# An antibody Fv against a Mycoplasmatota acyl carrier protein

Target sequence: MKNFYNYNMNKSVKEIVLNELKKYTKKSFGENTLLAELNIDSLDLAEIIIEAEEKFGIEIADEELMKVKTINDIILLIEKSKN

Starting Fv: VH: QVQLTESGPGLVAPSQSLSITCTVSGFSVSRHSVHWVRQPPGKGLEWLVVIRSLKGKYYNSALKSRLSISKDNSKSQVFLKMNSLQTDDTAMYYCARLYGSGYWGQGTTLTVSS VL: DIELTQSPATLSVTPGDSVSLSCRASQSVGDDLHWYQQKSHESPRLLIKYASQLQSGIPSRFSGSGSGTDFTLSINSVETEDFGMYFCQQDEDSEYTFGGGTKLEIK

Predicted complex (target, then binder):
């Protein structure tokens, strides 16, 4: 039973992704920052996605990961996969 | 079924090093993070360290200089090492999956005493 | 690191009472706050994840609320099996922390 003020979906995908990225870089970043500018390689990206898959109960195809270049690309990919 | 099982030496002298093994089944350590948490007798829980699925390792900053973590994916094992043991390191040591899944081992007791 | 302060340290109640346990974070953790129960000589058991999501297999008398810095675990009509320790835990940043715990004991 949920009460009116307890929502399972209060934390945005954006906020979660940005918090995870703090663990992989000390550099300043925003949604349009290229992952390459942060020295986030393909292994880092795979690990970030595995954590998101577990957190959100989703699956993300490897071919979609090949298209990711910016932080916003990650956010949009996860948002699309949730629904 | 997901299971985690800790094994360690039980009793160790001060200034020595601890090695504890977490053996897992029902999941892959290449796909899940594994945490170490300890609990001194009669006290609360203290998070120590996590090893993530691929390469990430994050440590309790107060203990980082004494801790190391590693794993062997083929043996389904995660290893904790703690150097320079003191009597206040006496505790129950757990390995766990702490994300929203909540799987914990039974724990293994370490006593640090001369 | 993010400190979690639990209050009260001890709650003495009679079965059938309803209680609320508090956890306060030193800075916002969003919804990344989880509640565990630990009975004597047992490993911790997850009750509530992400502030308010009841874990599978946990009785509906348990509920969680709050976000940011102030969180509450509520137990409606405490049963004898509920006595034990309760811990909150945050995983918003890379260094995870637990609260000091609240002991729920029979009056």
């Amino acid at each position: 039973m949920k009460n009116f003020y307890n929502y399972n979906m209060n934390k945005s995908v954006k906020e979660i992704v940005l918090n995870e990225l703090k663990k992989y870089t000390k550099k300043s970043f925003g949604e349009n920052t290229l992952l390459a500018e942060l020295n986030i390689d393909s292994l880092d990206l795979a690990e970030i996605i595995i954590e998101a898959e577990e957190k959100f109960g989703i699956e993300i195809a490897d071919e979609e990961l090949m298209k990711v270049k910016t932080i916003n690309d990650i956010i949009l990919l996860i948002e699309k996969s949730k629904n | 079924q997901v299971q985690l099982t800790e094994s360690g030496p039980g009793l160790v002298a001060p200034s020595q090093s601890l090695s504890i093994t977490c053996t897992v089944s029902g999941f892959s350590v290449s796909r899940h993070s594994v945490h170490w948490v300890r609990q001194p007798p009669g006290k609360g829980l203290e998070w120590l360290v996590v090893i993530r699925s691929l390469k990430g390792k994050y440590y309790n900053s107060a203990l980082k200089s004494r801790l190391s973590i590693s794993k062997d994916n083929s043996k389904s094992q995660v290893f904790l090492k703690m150097n320079s043991l003191q009597t206040d390191d006496t505790a129950m040591y757990y390995c766990a999956r702490l994300y929203g899944s909540g799987y914990w081992g039974q724990g293994t007791t370490l006593t640090v005493s001369s | 690191d993010i400190e979690l302060t639990q209050s009260p340290a001890t709650l003495s109640v009679t079965p059938g009472d309803s209680v609320s346990l508090s956890c306060r974070a030193s800075q916002s953790v969003g919804d990344d706050l989880h509640w565990y129960q630990q009975k004597s000589h047992e490993s911790p058991r997850l009750l509530i994840k992400y502030a308010s999501q009841l874990q599978s297999g946990i009785p509906s008398r348990f509920s969680g609320s709050g976000s940011g810095t102030d969180f509450t675990l509520s137990i409606n009509s405490v049963e004898t099996e509920d006595f034990g320790m309760y811990f909150c835990q945050q995983d918003e940043d890379s260094e995870y922390t637990f609260g000091g715990g609240t002991k729920l004991e029979i009056k």

The site is mostly helical and acidic. In the starting design, CDR-H2 lies against target Asp41, Leu43, Asp44, Ala46, Glu47 and Ile50 and reaches Glu20 and Lys23. CDR-H1 and CDR-H3 meet Glu51 and Glu54, while the light chain touches Lys11, Asn19 and Lys55.

Antibody residues are marked VH or VL, and unmarked residues belong to the target. Numbering is sequential along each chain, not by an antibody scheme. Each mutant is built on and compared with the template, the best design so far. All structures and outcomes are model predictions, and experiments might show otherwise.

## 1. VH Lys55 to Arg

This CDR-H2 lysine forms salt bridges with Asp41 and Asp44, rests on Leu43 and hydrogen bonds to Glu47 through its backbone. The mutant ranks better and becomes the template. The contacts stay the same, so any advantage may lie in how arginine's broad guanidinium group spans the aspartates.

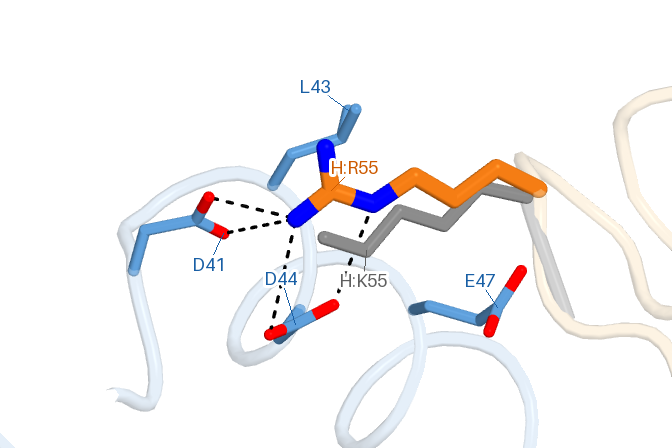
VH Lys55 to Arg beside Asp41, Leu43, Asp44 and Glu47, with the old side chain gray, the new one orange and target residues blue. Here and below, any dashes link polar atoms that lie close in one sampled model; the text goes by what most predictions agree on, which may be fewer bonds.

## 2. VH Ser33 to Lys

The serine, in CDR-H1, hydrogen bonds to Glu51. The mutant ranks far worse and has no reliable predicted pose. Lysine complements the local charge, but may lack room in this template.

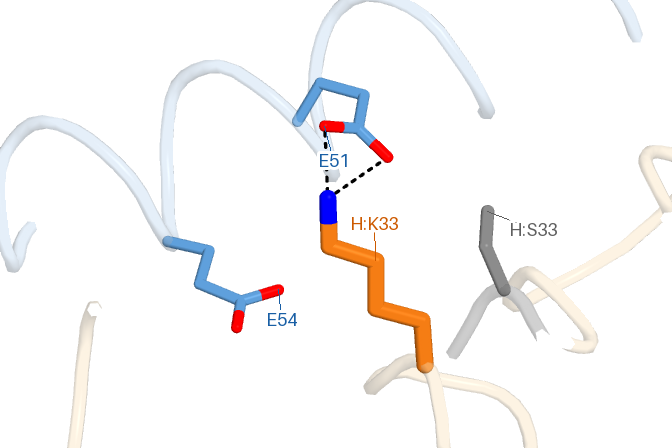
VH Ser33 to Lys near Glu51 and Glu54.

## 3. VH Ser53 to Ala, VL Asp31 to Ser

VH Ser53 lies against Ile50 and hydrogen bonds to Glu51, while VL Asp31 has no lasting contact. The pair ranks better and is carried forward.

VH Ala53 keeps only the Ile50 contact, VH Arg52 gains a salt bridge with Glu51, and VL Ser31 hydrogen bonds to Glu15. Removing an acid near Glu15 may help, as may freeing Glu51 for arginine, but the effects cannot be separated.

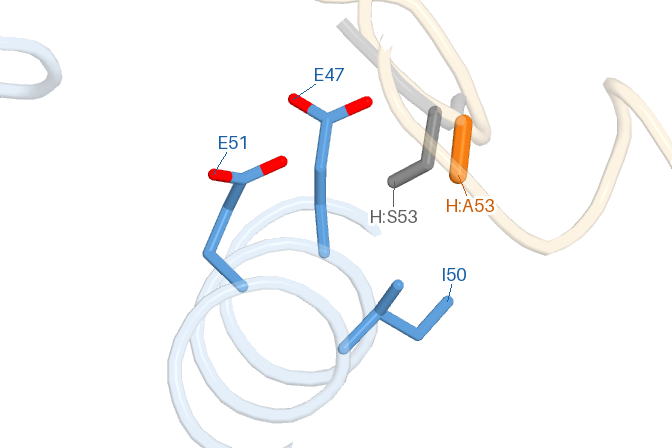
VH Ser53 to Ala with Glu47, Ile50 and Glu51.

## 4. VH Ser33 to Lys, VH Leu98 to Gly, VL Gly30 to Trp

VH Ser33 hydrogen bonds to Glu51, VH Leu98 has no regular partner, and VL Gly30 grazes Glu15. This mutant ranks better and replaces the template.

The pose shifts: VH Lys33 forms a salt bridge with Glu51, VL Trp30 lies against Asn10 and Lys11, and VH Arg97 loses its salt bridge with Glu54. The lysine that fared badly in mutant 2 now fits, perhaps because VH Gly98 makes room, though no mutant tests that alone.

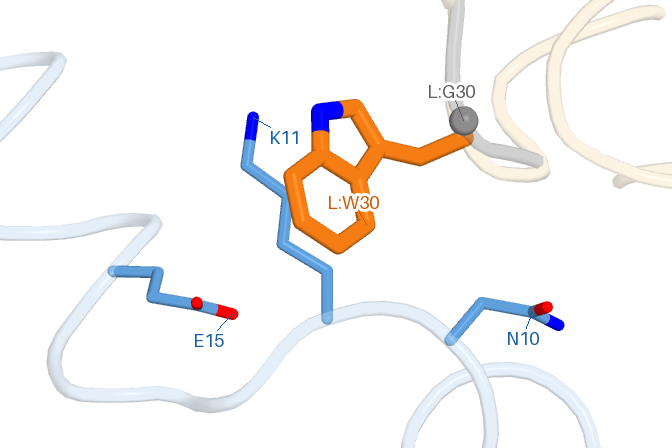
VL Gly30 to Trp near Asn10, Lys11 and Glu15, with the old binder laid onto the new pose.

## 5. VH Ser30 to Gly, VL Asp32 to Asn

VH Ser30 brushes Ile50, while VL Asp32 hydrogen bonds to Tyr7 and forms a salt bridge with Lys55. The result ranks worse. VH Gly30 loses touch with the target, and VL Asn32 keeps only a hydrogen bond to Lys55. The lost charge pair is a plausible cause, though the glycine may contribute.

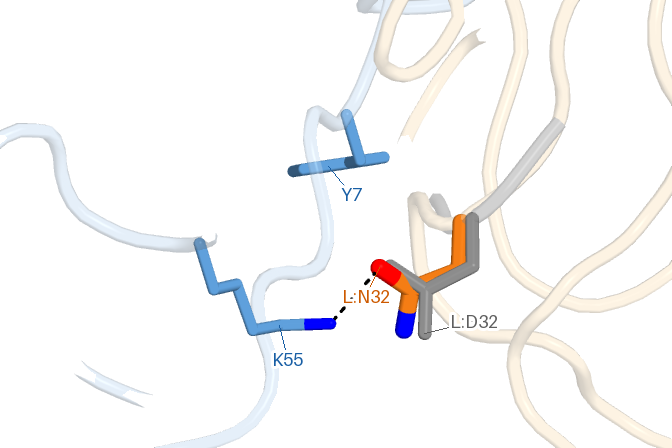
VL Asp32 to Asn with Tyr7 and Lys55.

## 6. VH Ser30 to Thr, VH Tyr99 to Arg, VL Ser94 to Ile

VH Tyr99, in CDR-H3, hydrogen bonds to Glu51 and lies across Glu51, Glu54 and Lys55. VH Ser30 and VL Ser94 lightly touch Ile50 and Lys23, respectively. Together the substitutions rank far worse.

VH Arg99 keeps contact with Glu54 but gives up Glu51 and brings positive charge near Lys55. VL Ile94 settles against Lys23, while VH Tyr58 loses that contact and VH Gly56 its backbone hydrogen bond to Glu47. The cost may therefore be spread over several loops.

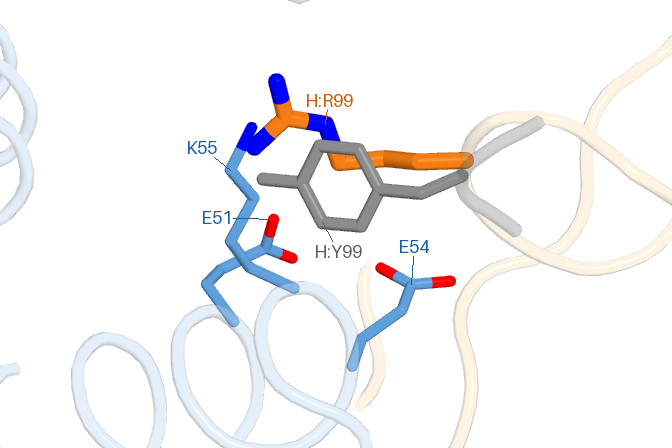
VH Tyr99 to Arg with Glu51, Glu54 and Lys55.

## 7. VH Tyr99 to Arg

Here only the tyrosine spanning Glu51, Glu54 and Lys55 changes. The mutant ranks worse. Arginine contacts Glu54 without forming a salt bridge, although VH Lys33 gains one there. Losing the ring's contacts probably costs more than that repays in this template. The steeper fall of mutant 6 suggests that its other substitutions added harm.

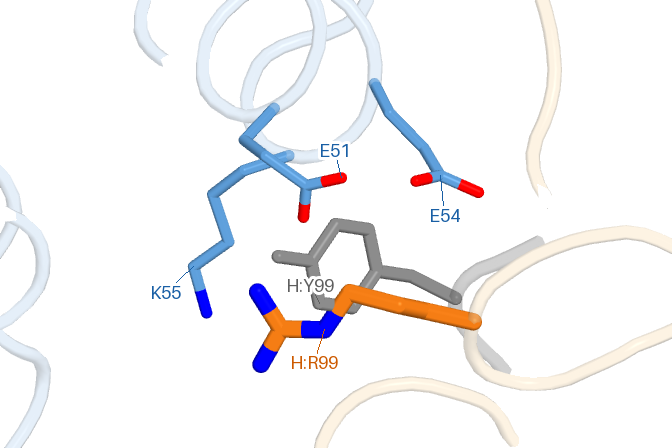
The single substitution VH Tyr99 to Arg beside Glu51, Glu54 and Lys55.

## 8. VH Arg52 to Gln, VL Tyr50 to Val

VH Arg52 forms salt bridges with Glu20 and Glu51, hydrogen bonds to Tyr24 and rests on Glu47. VL Tyr50 touches Tyr7 and hydrogen bonds to the Lys55 backbone. This combination ranks far worse.

The pose moves, VH Gln52 retains only Glu47, and VL Val50 makes just glancing contacts. Removing a positive charge from between glutamates is the likely problem, but the valine's share is unknown.

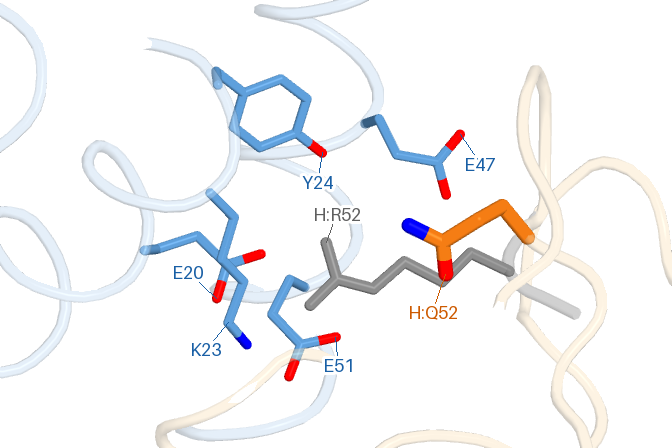
VH Arg52 to Gln among Glu20, Lys23, Tyr24, Glu47 and Glu51.

## 9. VH Ser30 to Thr, VH His32 to Glu, VH Tyr99 to Arg, VL Tyr50 to Asn

VH Ser30 and VH His32 skim Ile50 and Glu54, respectively. VH Tyr99 covers Glu51, Glu54 and Lys55, and VL Tyr50 meets Tyr7 and Lys55. The mutant ranks better, and all four substitutions enter the template.

VH Lys33 adds a salt bridge with Glu54, and VL Asp93 gains one with Lys23. Yet VH Thr30 and VL Asn50 make no lasting contact, while VH Glu32 sits near Glu54 and VH Arg99 near Lys55, each facing its own charge. The contacts do not readily explain the gain. Since VH Arg99 alone ranks worse, its neighbors evidently matter.

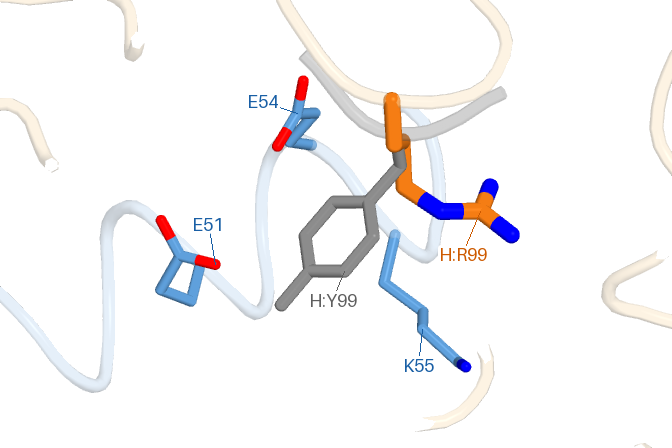
VH Tyr99 to Arg, as part of this combination, with Glu51, Glu54 and Lys55.

## 10. VL Tyr96 to Trp

This CDR-L3 tyrosine has no persistent target contact. The mutant ranks about the same, and the template stays. Tryptophan also fails to engage the target, which probably explains the tolerance.

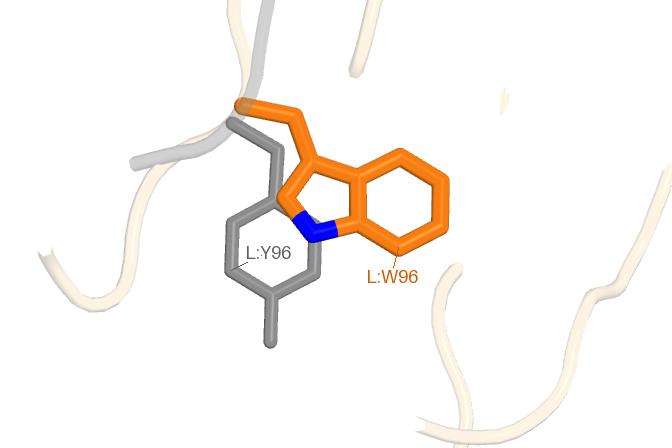
VL Tyr96 to Trp, with no target residue close enough to draw.

## 11. VL Asp93 to Tyr

The aspartate, also in CDR-L3, forms a salt bridge with Lys23 while lying near Glu20. With tyrosine, the design ranks worse. The ring finds no stable partner, suggesting that the attraction to Lys23 outweighs any repulsion from Glu20.

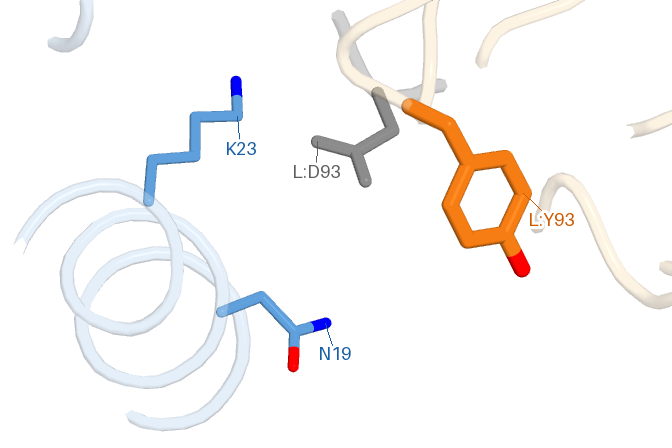
VL Asp93 to Tyr near Asn19 and Lys23.

## 12. VH Lys33 to Arg, VH Gly98 to Ile, VL Trp30 to Ser

VH Lys33 bridges Glu51 and Glu54, VH Gly98 grazes Glu54, and VL Trp30 covers Met9, Asn10 and Lys11. The mutant ranks far worse, with no dependable pose. Crowding near Glu54 or loss of the tryptophan's broad surface could each be responsible.

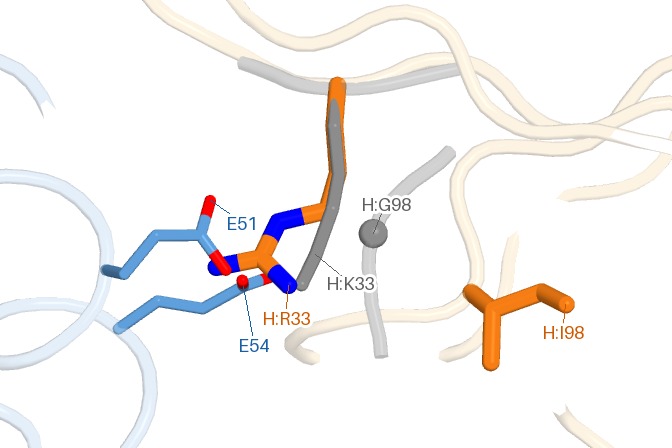
VH Lys33 to Arg and VH Gly98 to Ile near Glu51 and Glu54, with the mutant laid onto the earlier pose.

## 13. VH Arg55 to His, VH Gly56 to Trp, VH Tyr58 to Glu

In CDR-H2, VH Arg55 pairs with Asp41 and Asp44, the VH Gly56 backbone hydrogen bonds to Glu47, and VH Tyr58 rests on Lys23. The altered loop ranks far worse.

VH Trp56 adds packing against Lys23, Tyr24 and Glu47, and VH Glu58 forms a salt bridge with Lys23. However, the shorter, largely neutral VH His55 loses Asp41 and only hydrogen bonds to Asp44. That loss, or loop strain from replacing glycine, may outweigh the additions.

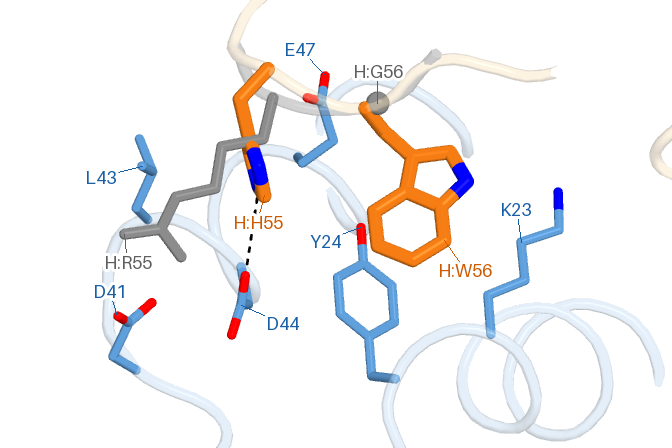
VH Arg55 to His and VH Gly56 to Trp with Lys23, Tyr24, Asp41, Leu43, Asp44 and Glu47.

## 14. VH Gly56 to Val, VL Ser31 to Arg

VH Gly56 hydrogen bonds to Glu47, and VL Ser31 to Asn10 and the Met9 backbone. This pair ranks far worse and cannot be placed reliably on the target. Branched valine may distort CDR-H2, or arginine may be too long for the serine's place.

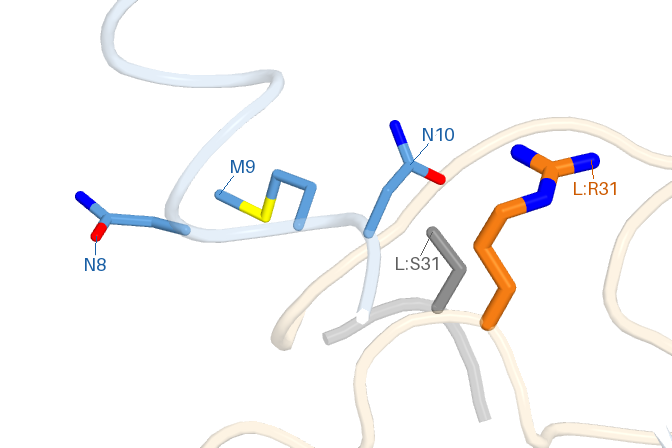
VL Ser31 to Arg beside Asn8, Met9 and Asn10.

## 15. VH Gly56 to Pro, VL Asp32 to Thr, VL Ser94 to Asp

VH Gly56 meets Glu47 through its backbone, VL Asp32 pairs with Lys55, and VL Ser94 brushes Lys23. The outcome ranks far worse, and the pose is uncertain. Proline has no backbone NH to donate and threonine has no charge to offer Lys55, so either could contribute, as could a new acid near Glu20.

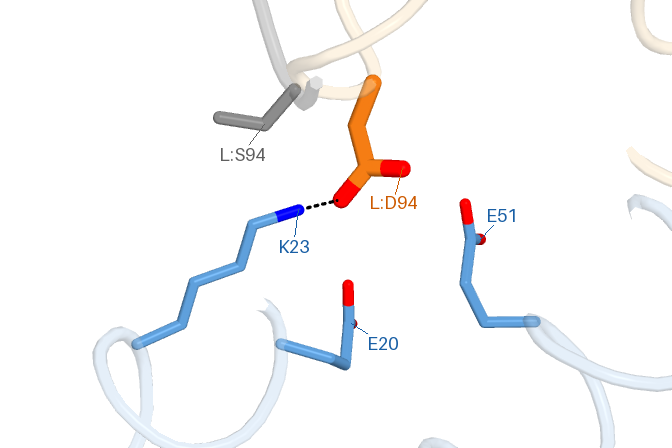
VL Ser94 to Asp near Glu20, Lys23 and Glu51.

## 16. VH Arg52 to Tyr, VH Ala53 to Val, VH Arg99 to Tyr, VL Ser94 to Arg

VH Arg52 bridges Glu20 and Glu51, VH Ala53 touches Glu47 and Ile50, VH Arg99 lies on Glu54, and VL Ser94 just reaches Lys23. The mutant ranks far worse.

VH Val53 preserves the alanine's contacts, VH Tyr99 rests on Glu54 and Lys55, and VL Arg94 takes up a salt bridge with Glu20. VH Tyr52 keeps only Glu47. As in mutant 8, losing VH Arg52 is the leading suspect, though it is never changed alone.

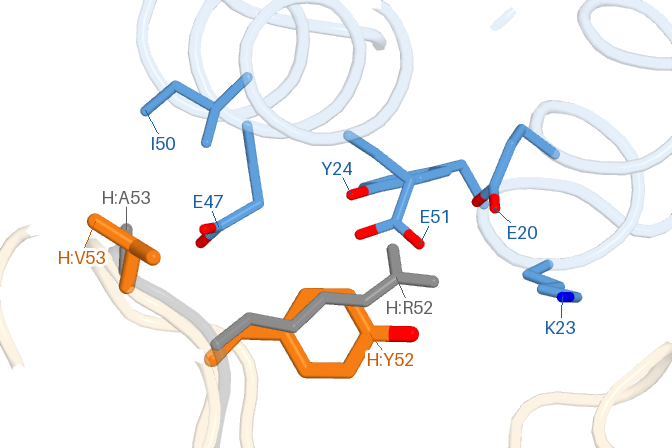
VH Arg52 to Tyr and VH Ala53 to Val with Glu20, Lys23, Tyr24, Glu47, Ile50 and Glu51.

## 17. VH Tyr58 to Arg

The tyrosine ring lies against Lys23. This substitution ranks far worse and leaves no trustworthy pose. Arginine would probably replace that packing with repulsion from Lys23.

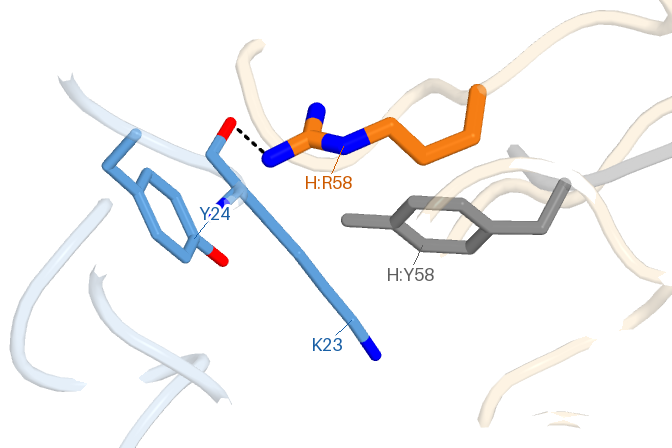
VH Tyr58 to Arg near Lys23 and Tyr24.

## The final design

Mutant 9 is the best overall and ranks far better than the start, with a confidently predicted interface. It accumulates the substitutions of mutants 1, 3, 4 and 9.

Final Fv: VH: QVQLTESGPGLVAPSQSLSITCTVSGFSVTREKVHWVRQPPGKGLEWLVVIRALRGKYYNSALKSRLSISKDNSKSQVFLKMNSLQTDDTAMYYCARGRGSGYWGQGTTLTVSS VL: DIELTQSPATLSVTPGDSVSLSCRASQSVWSDLHWYQQKSHESPRLLIKNASQLQSGIPSRFSGSGSGTDFTLSINSVETEDFGMYFCQQDEDSEYTFGGGTKLEIK

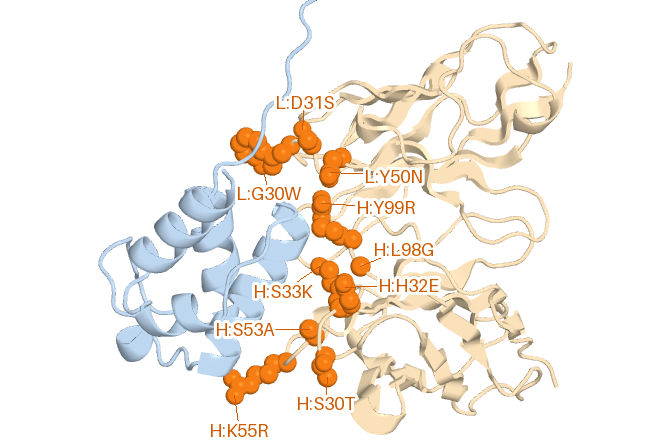
The final complex, with the target pale blue, the binder pale orange and side chains that differ from the start as orange spheres.

## What this target wants

The predictions favor positive side chains facing the acidic clusters: VH Arg55 at Asp41 and Asp44, VH Arg52 at Glu20 and Glu51, and, in suitable surroundings, VH Lys33 at Glu51 and Glu54. Between them, VH Ala53 and VH Leu54 supply nonpolar contact with Ile50, and the CDR-H2 backbone holds Glu47. Every mutant replacing VH Gly56 ranks far worse, although each carries other changes.

The target's lysines favor acidic or aromatic partners: VL Asp93 and VH Tyr58 at Lys23, VL Asp32 at Lys55, and VL Glu92 at Lys11. VL Trp30 and the small, polar VL Ser31 cover the loop from Met9 to Lys11.

The predictions argue against removing these charge pairs, putting positive charge at VH position 58, or assuming that added contacts mean improvement. VH positions 33 and 99 are best judged together with their neighbors, since the same substitution appears in both better and worse designs.